Scientist: The target is the type IV secretion protein DotD: MIWKIRRAWVVLAVFLGGCSSLRPGDDVTPDVYANRLMADKMAVAADAQRQYAALVAEGKARVERKQEMLELDLINVDYIGLPQELLQTLAYRYGYRYVEVGQPTQLRAINIKMTSVTPTDVLRSIGQQIDRQADVVLSMPARTIRLTYKTPVPAGGKKRG

The starting design is a 63-residue minibinder: SEARIIEAAIYIFKNFNIIFEDALQALEDAVDDGDDDDEAIDAVIERIEKEDKKHQKILKNIA

The two are predicted to dock like this:
């Protein structure tokens, strides 16, 4: 199955690169022989392309369903540990991208104990617990959970090391 | 070697929480950087399995 899909995809790419245009009414006289050979190769490639497209469409639908659940899911969370690991796992569960921006610093451990809450509520709680060190931003249009490290404040004379 | 990459991408897509395009990209990048396609592909799958186990461990704290 996979071999047929990949092989046909490569063959399709080669033939597409060799064709100038496929439109109704194109001249057929000198290319009748080449068009027949291309049609045979394109029949195999077209079937493999349809199987490939079905896998892509199935994957997109699966991911979209997971992403929709971020707004609808009710979960219980009992977690103590690094905020990055919980953020990455929430992104993993809901098909979101996880992005870190800025200079990485040691974040404080978080303690989340919440019952019957949405994932958005959990993200908000994480952001509140680490708000002096980083911002947690959820973008539903971009399907992204972003952790942005804050620049250390020099007041207080504490050295980073 | 391209057929192997597609097979691995479908396997990753069906068995882990990673979309097909991302799996394909990770595999293509690894094969381009390595000398042996099979070793590069196996390394990507092993890395994905480790990440999945890490997430599954934390997911036990989410019900």

How does it sit?

Colleague: All structures and binding effects here are computed predictions, not laboratory measurements. Binder Ile10, Phe13, Ile19 and Phe20 lie along the target helix spanning Tyr52 to Lys66. Binder Asn17 and Asp52 hydrogen-bond to target Tyr92, while binder His55, Ile58 and Leu59 gather around target Thr89. The binder's tail pairs with the target strand at Asn76 and Asp78.

Scientist: Does the binder variant with Ile19→Ser and Asn61→His lose affinity?

Colleague: No, it gains predicted affinity, and both mutations carry forward. Binder position 19 trades target Val63 for Gly59. His61 keeps the strand pairing, adds a hydrogen bond to the backbone of target Asp78 and reaches Tyr79. Its ring may suit that aromatic neighbour, though either mutation could be responsible.

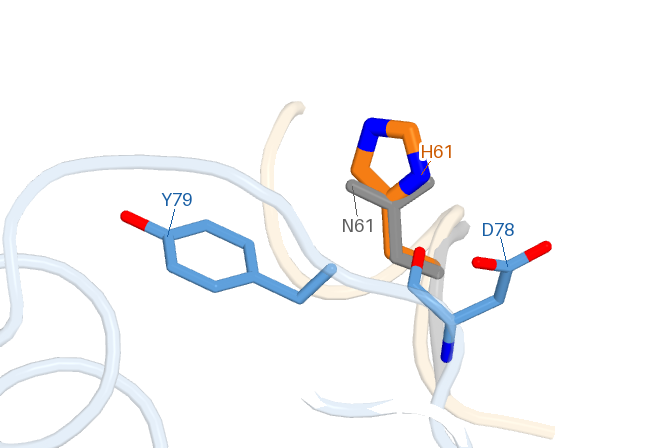
Asn61→His beside target Asp78 and Tyr79, with the old side chain gray, the new one orange and target residues blue. Throughout, dashed lines are the polar contacts of just the one model drawn; the description keeps to bonds found in a majority of the models.

Scientist: Explain what Ile58→Met with Ile62→Leu does to binding.

Colleague: The pair greatly impairs predicted binding. Met58 keeps the same partners, but Leu62 loses target Ile75, and binder His55 and His61 lose some packing. Isoleucine's shape may matter beyond its hydrophobicity.

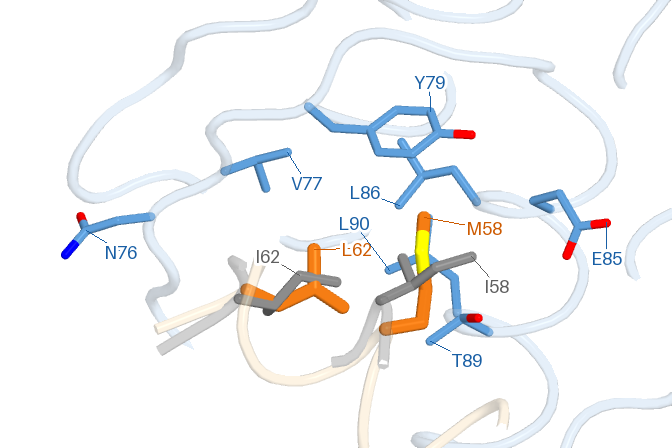
Ile58→Met and Ile62→Leu among target residues including Val77, Tyr79, Leu86 and Thr89.

Scientist: Do Phe16→Tyr and Ile58→Asn make a better binder?

Colleague: No, a far worse one in the prediction. Position 16 loses its faint contact with target Arg62. Asn58 hydrogen-bonds to target Glu85 but leaves Tyr79 and Leu86, and binder His55 releases target Thr89. A small polar group probably covers this hydrophobic patch poorly.

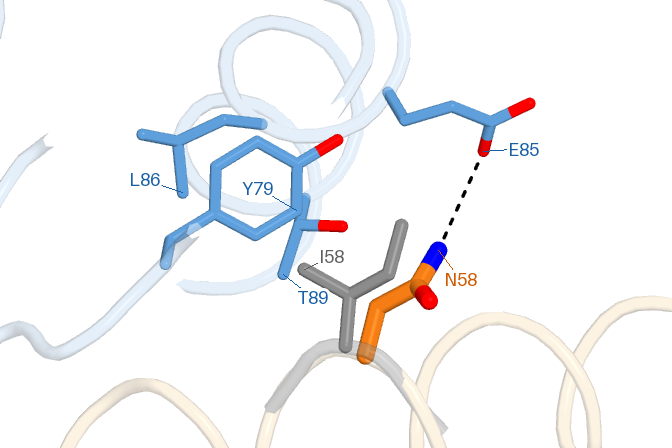
Ile58→Asn with target Tyr79, Glu85, Leu86 and Thr89.

Scientist: Weaker or stronger: the binder with Ile10→Leu and Glu21→Leu?

Colleague: Neither, as modelled, so they are not kept. Leu10 still rests on target Leu55, while Leu21 only grazes target Tyr52 and Val56, apparently burying little. Binder Phe20 loses target Val56.

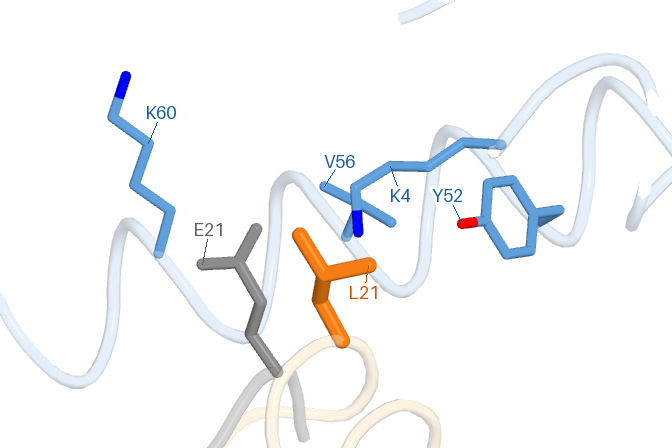
Glu21→Leu with target Lys4, Tyr52, Val56 and Lys60.

Scientist: Does the variant with Asp52→Tyr and Ile58→Phe lose affinity?

Colleague: Yes, predicted affinity falls steeply. Binder position 52 loses its hydrogen bond to target Tyr92, Phe58 misses target Leu86, and binder His55 leaves target Thr89. The rings may be too bulky, and extra packing by binder Ile62 does not compensate.

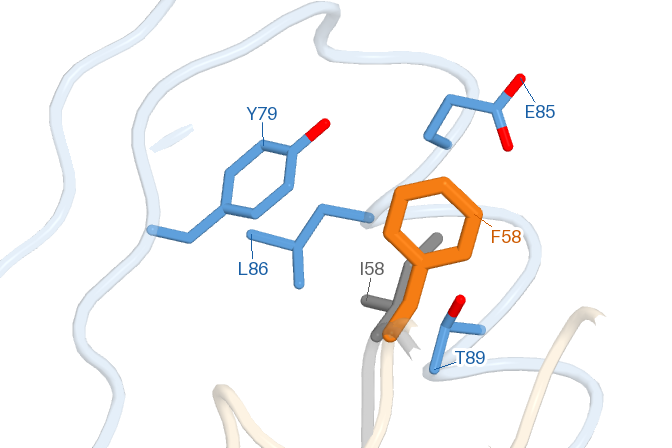
Ile58→Phe with target Tyr79, Glu85, Leu86 and Thr89.

Scientist: What do Glu21→Asn and His55→Tyr do to binding?

Colleague: They are predicted to impair it. Position 21 stays marginal. Tyr55 still lies against target Gln88, Thr89 and Tyr92, but lacks histidine's hydrogen bond to Thr89, a plausible cause.

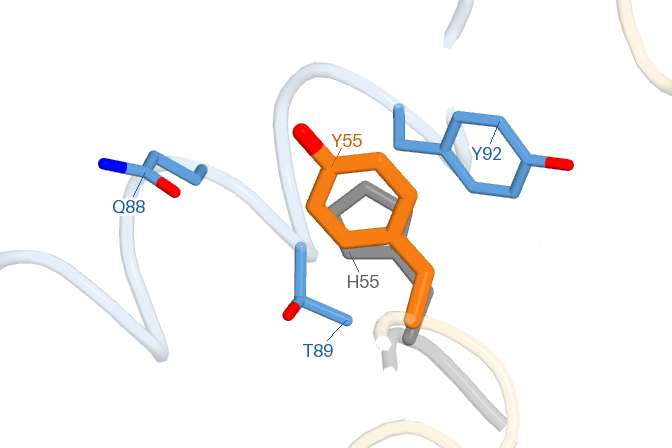
His55→Tyr with target Gln88, Thr89 and Tyr92.

Scientist: Do Leu24→Ile and Ala63→Gln make a better binder?

Colleague: Yes, by prediction, and both join the best design so far. Their own contacts don't explain it: Ile24 still skims target Tyr52, and Gln63 keeps the backbone bond to target Asn76. Elsewhere, binder Phe16 gains a backbone hydrogen bond to target Arg62, and binder Ile62 reaches target Leu86.

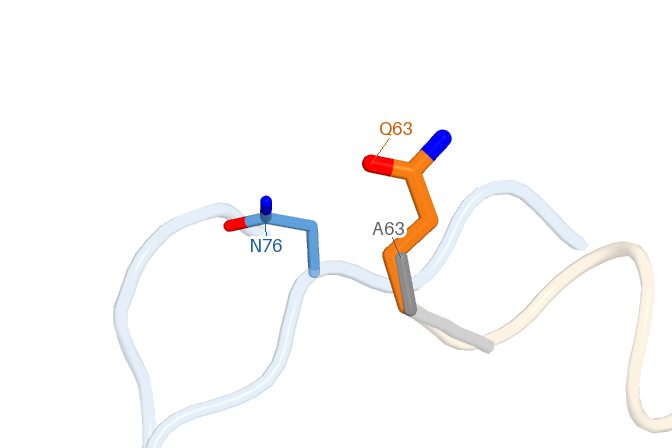
Ala63→Gln beside target Asn76.

Scientist: Weaker or stronger with Asn17→Val and Asp52→Trp?

Colleague: Much weaker, as computed. Valine's side chain cannot make asparagine's hydrogen bonds to target Lys66 and the Tyr92 backbone, and Trp52 only brushes that tyrosine. Backbone bonds to target Arg62 also vanish. These polar links probably help hold the binder across both target helices.

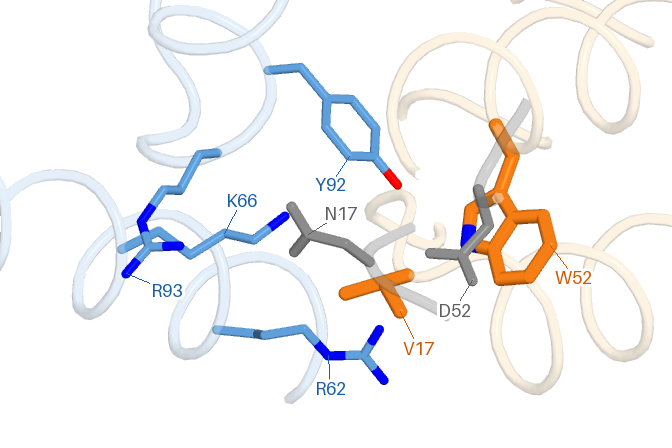
Asn17→Val and Asp52→Trp with target Arg62, Lys66, Tyr92 and Arg93.

Scientist: Do Ile24→Val and His61→Tyr cost affinity?

Colleague: No, predicted affinity is roughly preserved, though neither is adopted. Val24 remains peripheral. Tyr61 drops the extra hydrogen bond to target Asp78 but retains the strand pairing and contact with target Tyr79, so another ring may suffice.

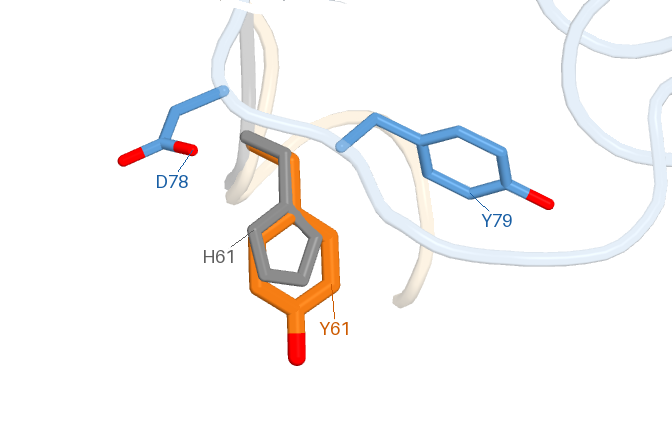
His61→Tyr beside target Asp78 and Tyr79.

Scientist: Explain what Phe16→Tyr with Ile18→Leu does.

Colleague: It enhances predicted binding, and both are kept. Each position bonds to target Arg62 through its backbone, as before, so the contacts leave the gain unexplained. Tyr16 also appeared with Asn58, which points to the asparagine as that step's problem.

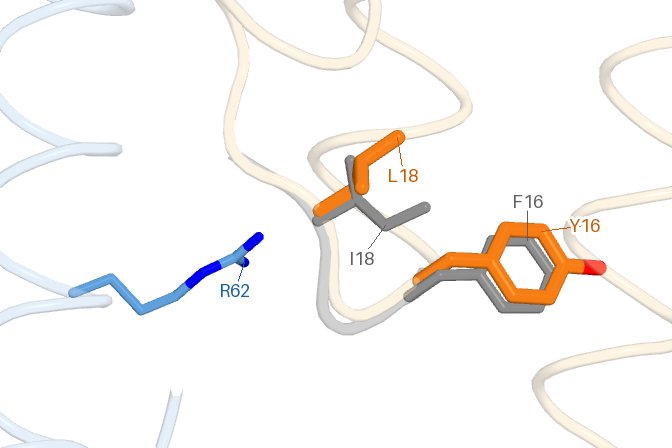
Phe16→Tyr and Ile18→Leu around target Arg62.

Scientist: Do Phe13→Tyr and Ile48→Tyr improve the binder?

Colleague: No, it is predicted to be worse, despite a new salt bridge from binder Glu21 to target Lys60. Tyr13 loses target Leu55, perhaps because accommodating its hydroxyl moves the ring. Position 48 has no lasting target contact either way.

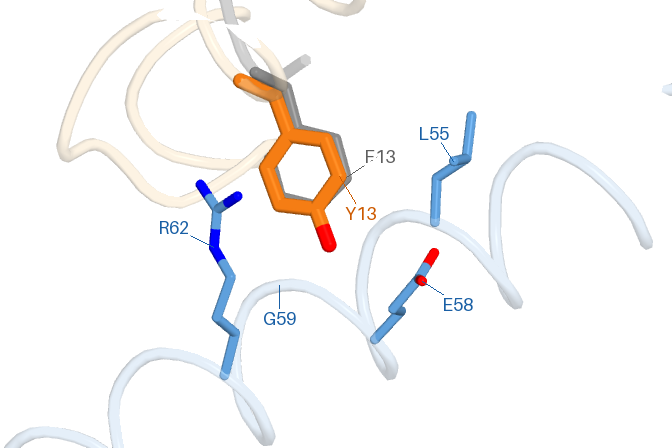
Phe13→Tyr with target Leu55, Glu58, Gly59 and Arg62.

Scientist: Weaker or stronger with Asp52→Pro and Ile58→Met?

Colleague: Far weaker, by prediction. The binder cannot be placed reliably, so the fate of its bond to target Tyr92 and its packing around target Leu86 is unknown. Proline may disrupt the binder's third helix, although Met58 also featured in an earlier large loss.

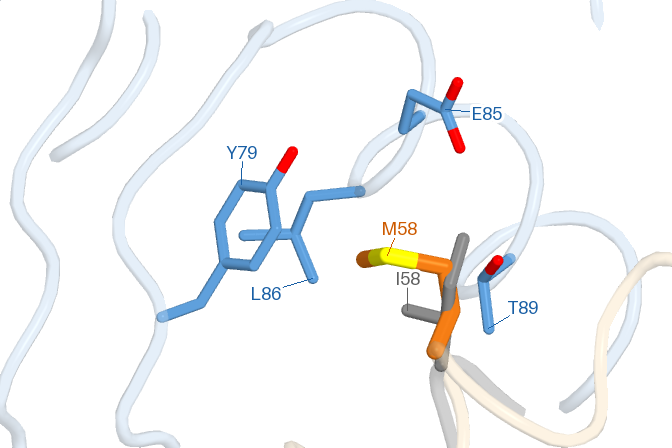
Ile58→Met with target Tyr79, Glu85, Leu86 and Thr89.

Scientist: Does the variant with Gln25→Lys and Ile48→Val lose affinity?

Colleague: No, expected affinity is about the same, and the best design so far stands. Neither position steadily touches the target before or after, which may explain the tolerance.

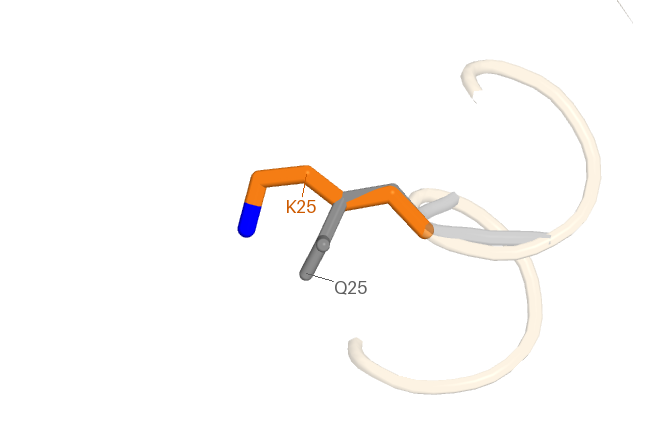
Gln25→Lys, with the old binder laid onto the new pose and no target residue close enough to draw.

Scientist: What do Glu21→Asp and Asp52→Val do to binding?

Colleague: They severely impair modelled binding. The shorter Asp21 loses target Val56, and Val52 touches target Tyr92 without a hydrogen bond. The binder shifts, and its Tyr16 and Leu18 release target Arg62. Packing seems a poor substitute for the bond Asp52 made.

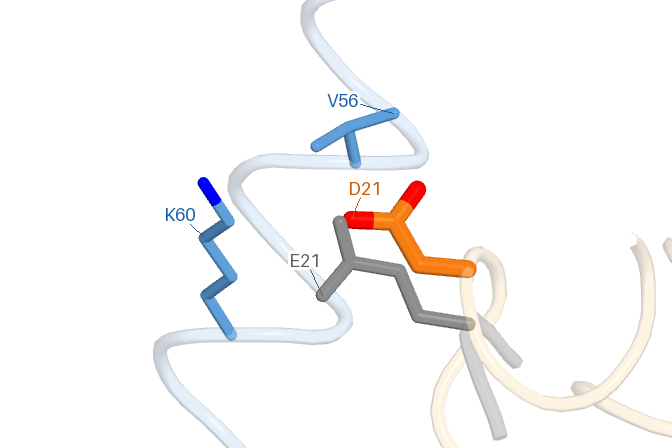
Glu21→Asp with target Val56 and Lys60.

Scientist: Do Tyr16→Met and Glu28→Ala make a better binder?

Colleague: No, a worse one, as predicted. Met16 keeps the backbone bond to target Arg62, while Ala28 loses glutamate's contact with target Met1. Either the shorter reach at 28 or the missing ring at 16 could matter.

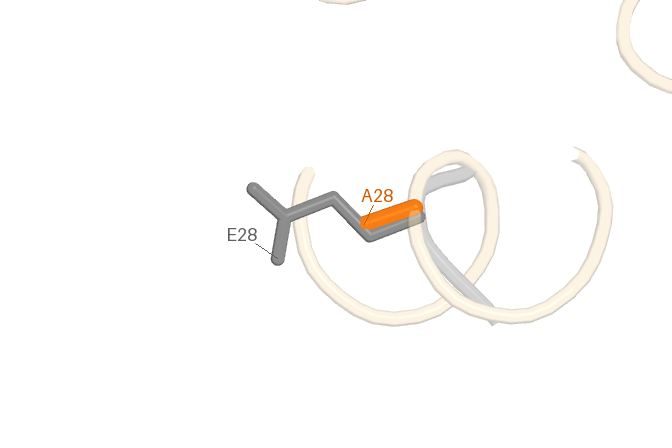
Glu28→Ala, with the old binder laid onto the new pose and no target residue near enough to show.

Scientist: Weaker or stronger with Asn17→Thr and Val31→Leu?

Colleague: Much weaker in the prediction. Thr17 hydrogen-bonds to target Tyr92, but asparagine's bonds to that residue's backbone and to target Lys66 are gone. Position 31 stays off the interface, so threonine's shorter reach is the likelier cause.

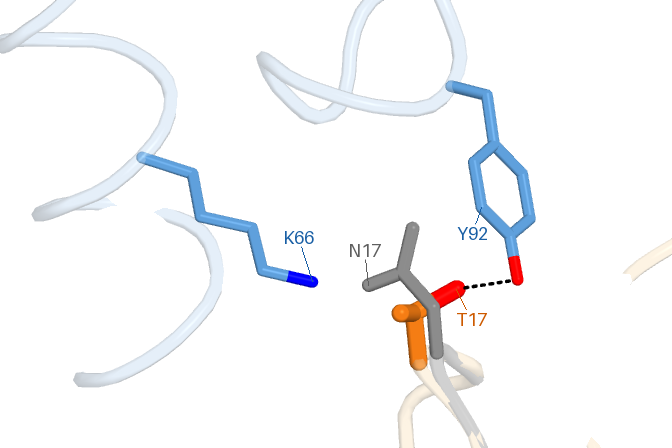
Asn17→Thr with target Lys66 and Tyr92, the old binder laid onto the new pose.

Scientist: Which design is best overall?

Colleague: The one carrying Phe16→Tyr, Ile18→Leu, Ile19→Ser, Leu24→Ile, Asn61→His and Ala63→Gln. It is predicted to bind far better than the start, with a confidently modelled interface.

Its sequence is: SEARIIEAAIYIFKNYNLSFEDAIQALEDAVDDGDDDDEAIDAVIERIEKEDKKHQKILKHIQ

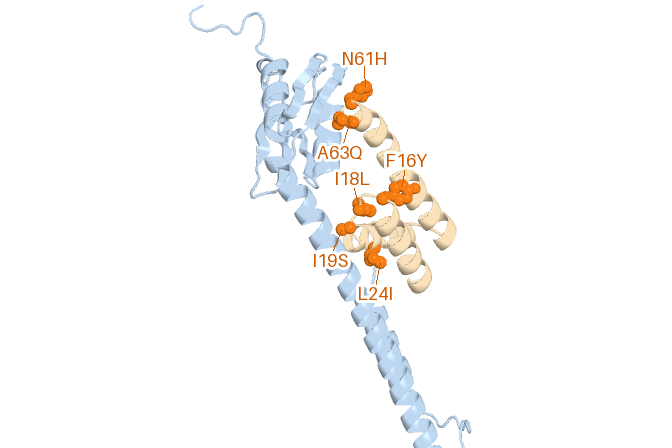
The final complex, target pale blue and binder pale orange, with side chains that differ from the start as orange spheres.

Scientist: So what does this target want from a binder?

Colleague: Mutations came in pairs, so individual preferences are inferences. The predictions favor precise polar groups on the binder: Asn17 bridging target Lys66 and Tyr92, Asp52 bonding to that tyrosine, and His55 bonding to target Thr89. They also favor well-fitted hydrophobic groups: Phe13 on target Leu55, Ile58 against target Tyr79 and Leu86, and Ile62 on target Ile75 and Val77.

The favored binder pairs its tail with the target strand, carries a ring at 61, and offers the backbones of Tyr16 and Leu18 to target Arg62. The predictions argue against trading the polar anchors for hydrophobic bulk, shortening Asn17, or replacing Ile58 with a polar, flexible or aromatic side chain.